A minibinder against the anti-sigma F factor antagonist

The starting design is a 79-residue helical minibinder that lays its first and fourth helices against a mostly helical face of the anti-sigma F factor antagonist from Bacillota. All the complexes are computed models, so every outcome is a prediction rather than a measurement.

Target sequence: MSAMECELVGQSLIVRLSGELDLVAAARFKETVEELLDRRPIRHLYVNLSQVTFVDSAFLGSLFGRYRRISREGGRVGVIGVPPQVRSALELSGVFRTMEEFRTEEEALSAGGAGRGAGEGAV

Starting binder: PTEEEKKKSFEFFISDFIDNGGLTYKQIKKAAKKFRRRMLGLPDDDDEVDDDEVERNLKFGLENGFEFANALVEAFLSQ

Folding the sequences together gives this model.
């Protein structure tokens, strides 16, 4: 079973997922994110995986499809809070070669937003 | 997951690469052949993919789905 929650923060879409990410979750993720990308000025996508217990190739394909669309337009895609039980699948599939990894949503938003003082050489 | 569920998930994955990944089915067949040969330690083969090997190569990709996803991403990035 899986669940999905979306939150738009500026031009960044946070998608929070939980449970087992299989074909049903992959289709839902694709449909929901594509609809939001069509209707809203979203530049960045951050997917919170902290409550995810399993992923299959359908979900990873769905994630890569959104990665391609967003990166074509110069946006960023990242994954948040990758738990140990799914880390190997993400490593094997190339997620970490293409997408950024963050520990928290705040970290991801700071990288994408850049306006909240993150990484500005503050000492 | 059952064998049928794994096959459906794999088919969804492939079709999304065609729809959104910018890879043609011909390119996916070629990537699957190259992937299988690499995983088996065989040299690259640039010949056209025979129709009778396509099912074998895609089944091998299905059985190694995460590594195969990586191979398709590499094909996409090299365009």
């Amino acid at each position: 079973m899986s669940a999905m929650e979306c939150e738009l923060v500026g031009q960044s879409l946070i998608v929070r997922l939980s449970g087992e990410l299989d074909l049903v979750a992959a289709a839902r993720f694709k449909e929901t994110v594509e609809e939001l990308l069509d209707r809203r000025p979203i530049r960045h996508l951050y997917v919170n995986l902290s409550q995810v217990t399993f992923v299959d190739s359908a979900f990873l394909g769905s994630l890569f499809g959104r990665y391609r669309r967003i990166s074509r337009e110069g946006g960023r895609v990242g994954v948040i809070g990758v738990p140990p039980q799914v880390r190997s699948a993400l490593e094997l599939s190339g997620v970490f070669r293409t997408m950024e990894e963050f520990r928290t949503e705040e970290e991801a938003l700071s990288a994408g937003g850049a306006g909240r003082g993150a990484g500005e050489g503050a000492v | 997951p059952t064998e049928e569920e794994k096959k459906k998930s794999f088919e969804f994955f492939i079709s999304d690469f065609i729809d959104n990944g910018g890879l043609t089915y011909k390119q996916i067949k070629k990537a699957a052949k190259k992937f299988r040969r690499r995983m088996l330690g065989l040299p690259d083969d640039d010949d056209e993919v025979d129709d009778d090997e396509v099912e074998r190569n895609l089944k091998f990709g299905l059985e190694n789905g995460f590594e195969f996803a990586n191979a398709l991403v590499e094909a996409f990035l090299s365009q």

On binder helix 1, S9 hydrogen-bonds to target D56, F12 rests on a nonpolar patch of target L23, A26, A27 and A58, F13 covers target G61, and D16 forms salt bridges with target K30 and R66. On helix 4, F66 lies against target D56, L60, A89 and L92, while N70 and E74 make polar contacts with target R97. Binder V73 and F76 meet target F64 and R68, respectively. Each mutant is compared with the baseline, the best design up to that point.

1. D16E makes the modelled interaction much stronger. Glutamate keeps the salt bridges to target K30 and R66, and it adds packing against target K30, G61 and S62 and a backbone hydrogen bond with target R68. Nearby, binder F12, F17 and D19 gain contacts with target S62, F64 and K30, respectively, although binder F13 leaves target G61. Since the charge is unchanged, the extra methylene probably lets the acid reach its partners while the helix seats more comfortably. This mutant becomes the baseline.

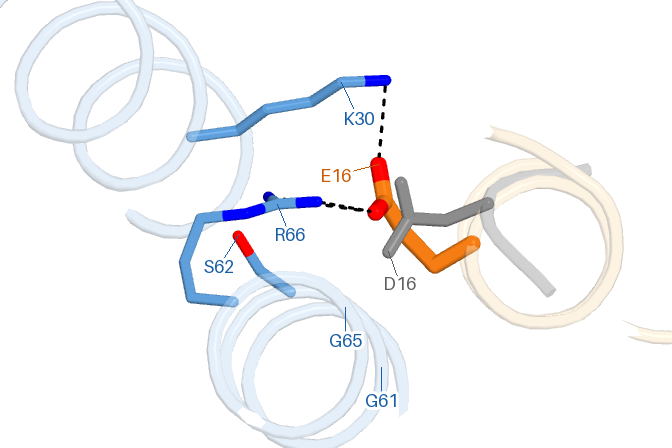
D16E, with the old side chain in gray, the new one in orange, and target K30, G61, S62, G65 and R66 in blue. These views use one predicted model apiece and draw its polar contacts as dashes; the discussion ignores those that don't recur across predictions.

2. S9H+F12Y ranks far worse and is dropped. In the baseline, S9 only grazes the target, whereas histidine leans on target L23 and hydrogen-bonds to D56. Tyrosine keeps much of the F12 footprint but loses target A27 and K30, and binder D19 loses a backbone hydrogen bond with target R68. Crowding at position 9 or a hydroxyl beside the nonpolar patch could be responsible, but this mutant cannot separate them.

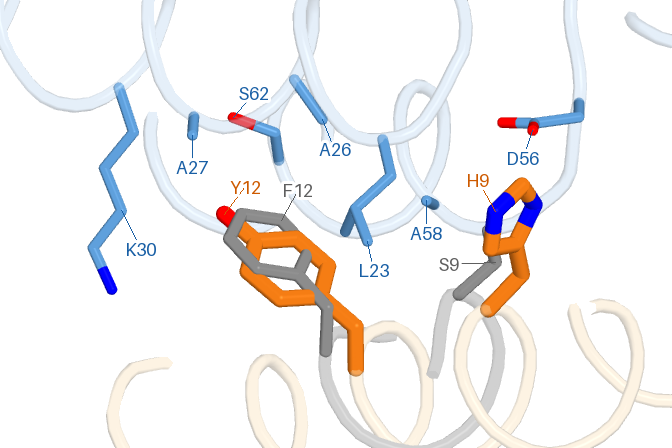
S9H+F12Y among target L23, A26, A27, K30, D56, A58 and S62.

3. F13M+D19E comes out ahead in the prediction. Where F13 touches target S57, methionine spans both S57 and G61, and a flexible chain may fit better over the flat surface a glycine leaves. E19 retains the salt bridge to target K30, while the backbone hydrogen bond with target R68 passes from binder position 19 to N20. Either mutation could account for the gain at this stage, and both are carried forward.

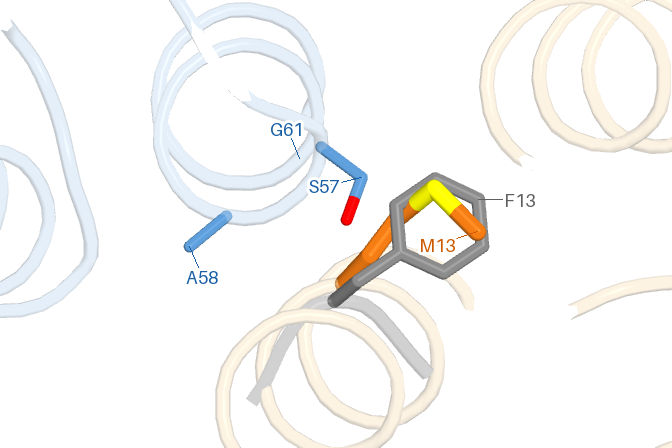
F13M beside target S57, A58 and G61.

4. F12A+E19Y ranks about level with the baseline, which stays in place. Alanine gives up the ring's broad packing and only brushes target L23 and A58, while tyrosine loses the salt bridge to target K30 and finds no lasting partner. New backbone hydrogen bonds from binder S9 and F10 to target S57 may compensate, but the contacts do not really explain why so much can go at no evident cost.

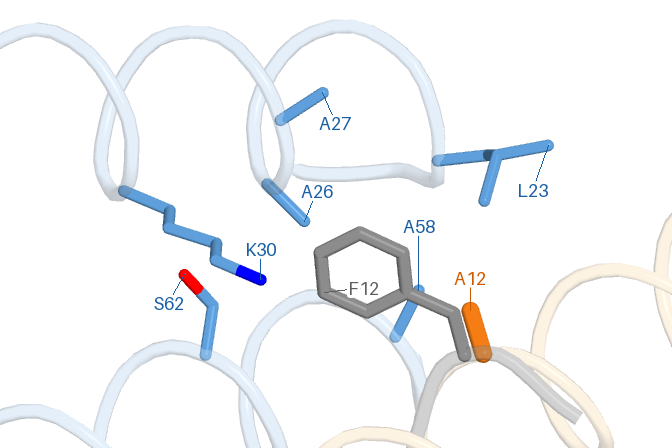
F12A facing target L23, A26, A27, A58 and S62.

5. N70G is predicted to be tolerated, with no gain, and is not kept. The asparagine sits against target S93 and hydrogen-bonds to R97 and the backbone of L92, whereas glycine has just a backbone hydrogen bond with R97. These polar contacts seem to contribute little overall, perhaps because they largely replace bonds to water.

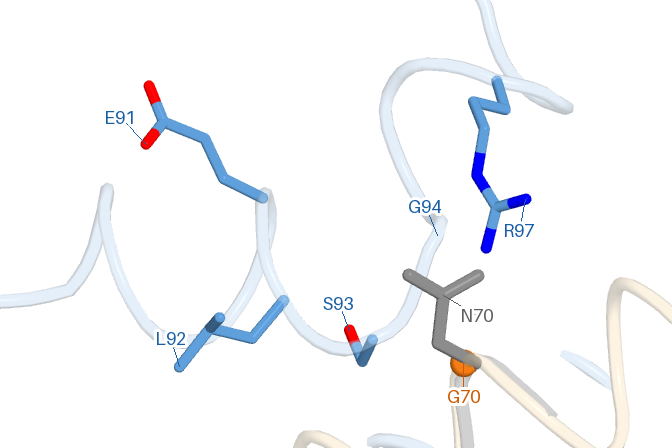
N70G next to target L92, S93, G94 and R97.

6. With F12M, the modelled interaction is essentially unchanged, and the baseline keeps F12. Methionine still covers target L23, A26 and A58 but no longer reaches A27 or S62, and binder N20 and F76 lose contacts with target R68. Together with the alanine mutant, this suggests that the patch does not require an aromatic ring.

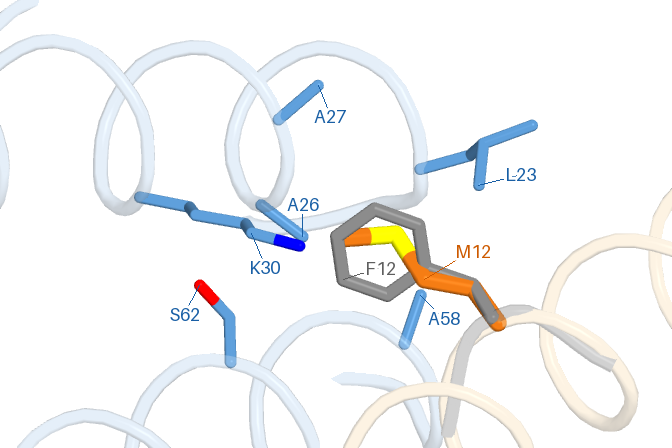
F12M over target L23, A26, A27, A58 and S62.

7. S9R+N70I is predicted to be severely damaging and is discarded. Arginine replaces serine's hydrogen bond to target D56 with a salt bridge, and isoleucine lies against target L92 and S93 without the asparagine's hydrogen bonds. Elsewhere, binder M13 comes off target G61 and binder F66 off target D56. Both mutants with a large residue at position 9 fall far behind, so bulk there may disturb how the helices sit. Neither isolates that change, however, and tolerance of glycine at position 70 does not clear a branched isoleucine.

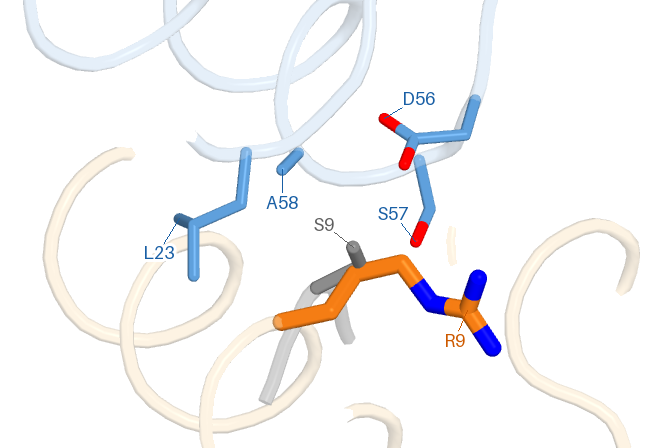
S9R near target L23, D56, S57 and A58.

8. K8M+E19F comes out even in the prediction and is set aside. Methionine touches target L23 just as lysine does, presumably because either offers an aliphatic stretch. Phenylalanine forfeits the salt bridge to target K30 and makes no stable contact of its own, another sign that this bridge is dispensable.

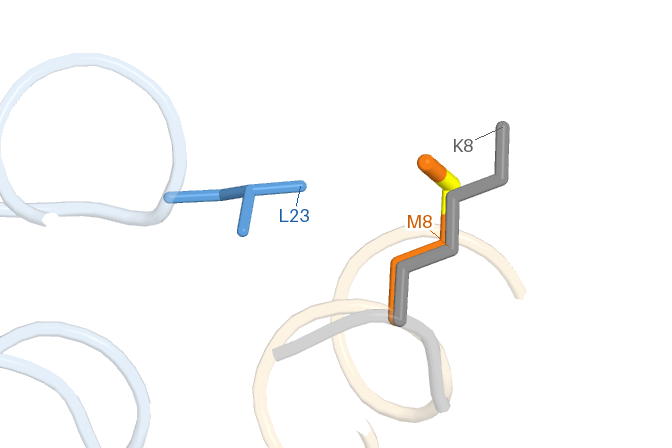
K8M alongside target L23.

9. E19D, which restores the starting residue, ranks about the same, so E19 stays. The shorter acid has no persistent hold on target K30 in this model. The comparison is useful because this mutant is simply the D16E design with F13M added. As it matches the baseline, the gain in mutant 3 most likely comes from the methionine.

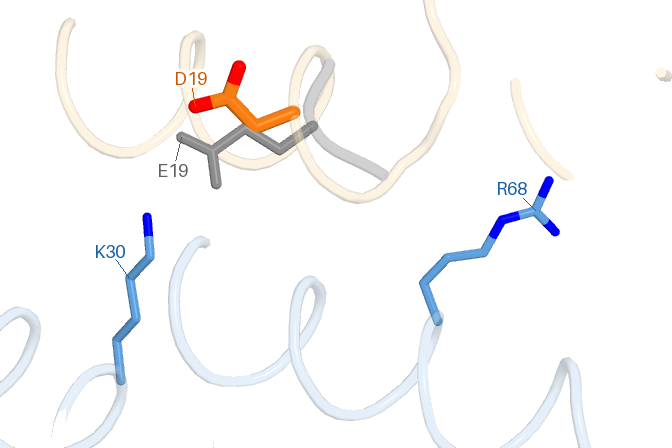
E19D with target K30 and R68.

10. G65I is predicted to be neutral and is not adopted. The binder's glycine, on helix 4, has no consistent contact, while isoleucine reaches target S57. Binder S9 gains a backbone hydrogen bond with that serine, but binder N20 and N70 lose hydrogen bonds with target R68 and L92, respectively. There appears to be room for a side chain here, with little reward for filling it.

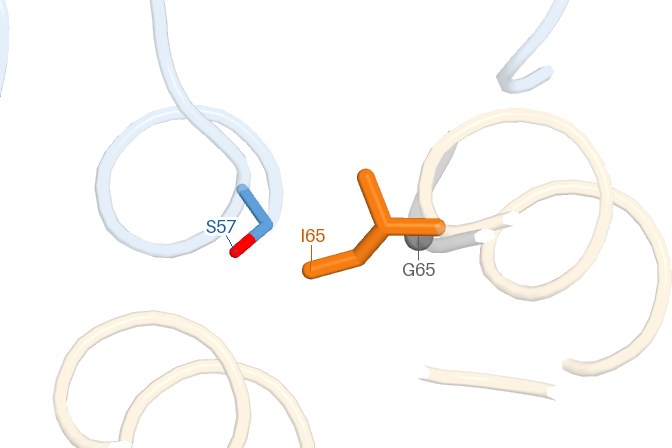
Binder G65I beside target S57.

11. L77Q leaves the ranking much as it is, and the leucine is retained. Leucine skims target R97 and T98, whereas glutamine hydrogen-bonds to R97. At the edge of the interface, such a bond probably competes with solvent and adds little.

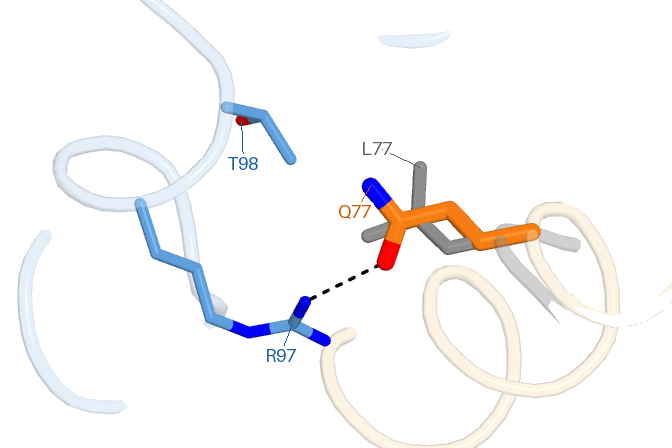
L77Q near target R97 and T98.

12. The charge reversal E19R is predicted to be tolerated, though it does not displace the baseline. The salt bridge to target K30 gives way to a positive charge near that lysine, and packing is lost between binder E16 and target S62 and between binder F76 and target R68. With acids, aromatics and now a base all accepted, position 19 is probably exposed enough for its side chain to matter little.

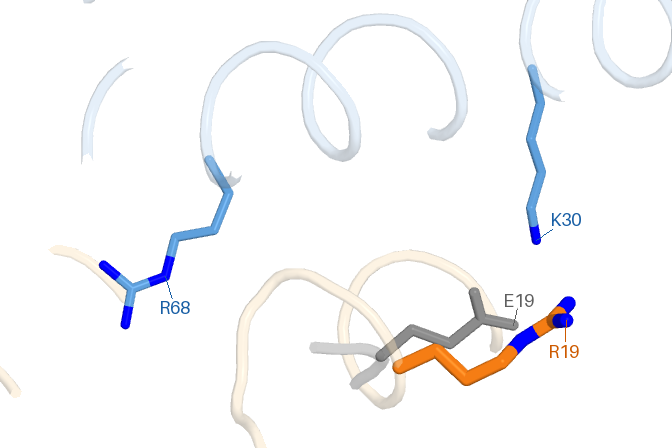
E19R by target K30 and R68.

13. With G22L the modelled interaction gets stronger, and this mutant becomes the baseline. The glycine, in the loop after binder helix 1, hardly reaches target R68, while leucine settles against both F64 and R68. An aromatic ring and the aliphatic stem of an arginine suit leucine, so added nonpolar burial is the likely cause. The helix also adjusts: binder S9 and F10 gain backbone hydrogen bonds with target S57, and binder N20 trades its backbone bond with target R68 for a hydrogen bond to R66.

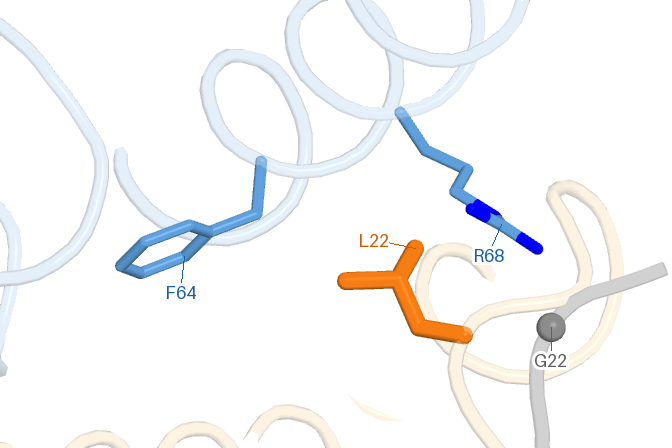
G22L against target F64 and R68.

14. E74D ranks neither better nor worse than the new baseline and is left out. Both acids form a salt bridge with target R97. Unlike position 16, this site seems indifferent to length, possibly because the arginine can move to meet either.

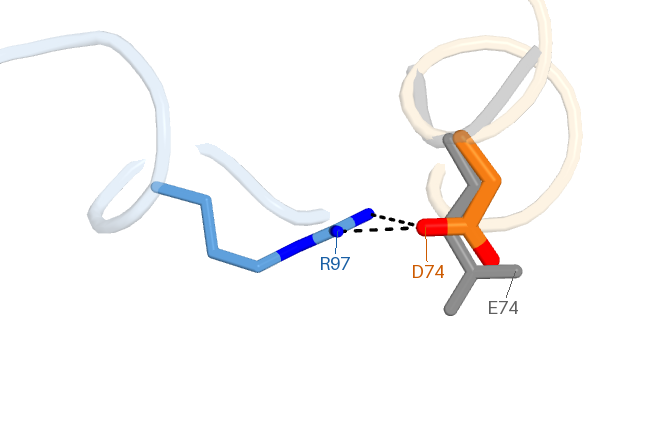
E74D opposite target R97.

15. N20D makes no real difference to the prediction, so the asparagine remains. Aspartate stays on target G65 and turns the hydrogen bond with target R66 into a salt bridge. It also gives up the asparagine's contacts with target R68 and R72 and approaches the negative charge of target E34, which may cancel the benefit.

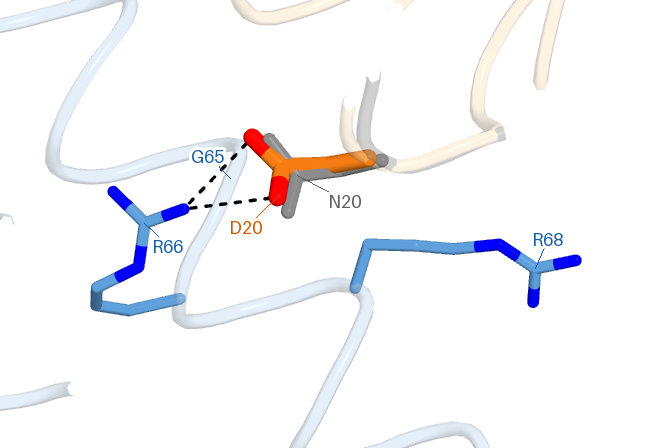
N20D among target G65, R66 and R68.

16. F66L finishes level with the baseline in the prediction and is not taken up. Phenylalanine contacts target D56, L60 and A89, while the smaller leucine contacts A89 and L92, and binder F10 loses its backbone hydrogen bond with target S57. Either hydrophobic side chain seems to find adequate packing on this largely nonpolar surface.

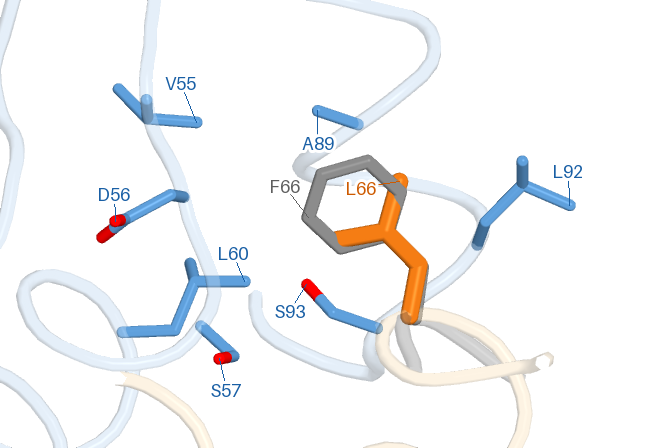
F66L surrounded by target D56, L60, A89, L92 and S93.

The best design overall is mutant 13, which carries D16E+F13M+D19E+G22L. It ranks far better than the starting design, and its interface is predicted with confidence.

Final binder: PTEEEKKKSFEFMISEFIENGLLTYKQIKKAAKKFRRRMLGLPDDDDEVDDDEVERNLKFGLENGFEFANALVEAFLSQ

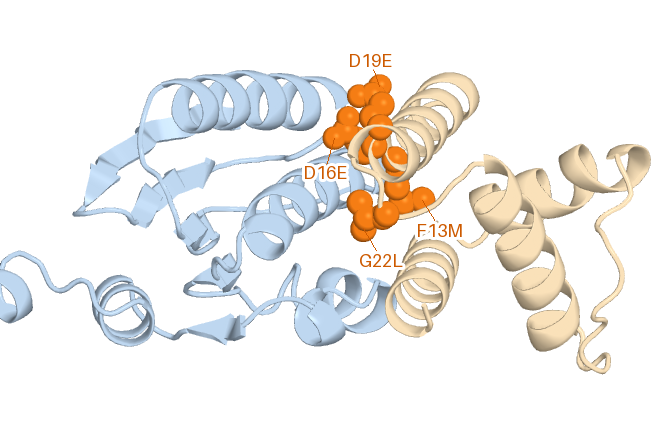
The final complex, with the target in pale blue, the binder in pale orange, and the side chains that differ from the start as orange spheres.

The predictions favor a binder that fits closely along the target helix running from S57 to R68. The clearest preference is for glutamate over aspartate at binder position 16, where it bridges target K30 and R66 while lying against G61. Leucine at binder position 22 is predicted to be advantageous over target F64 and R68, and methionine appears preferable to phenylalanine at binder position 13, over target S57 and G61.

Helix 4 completes the interface and is more forgiving, accepting phenylalanine or leucine at position 66 and either acid at position 74, opposite target R97. Binder positions 8, 19, 65 and 77 accept the substitutions tried without a predicted gain, and position 12 can take smaller nonpolar residues. The combinations to avoid are S9H+F12Y and S9R+N70I. Keeping a small serine beside target D56 is the cautious reading of both, although tyrosine at binder position 12 and isoleucine at 70 remain suspect. Across these models, better reach and packing on the central target helix appear to count for more than extra hydrogen bonds or salt bridges around the rim.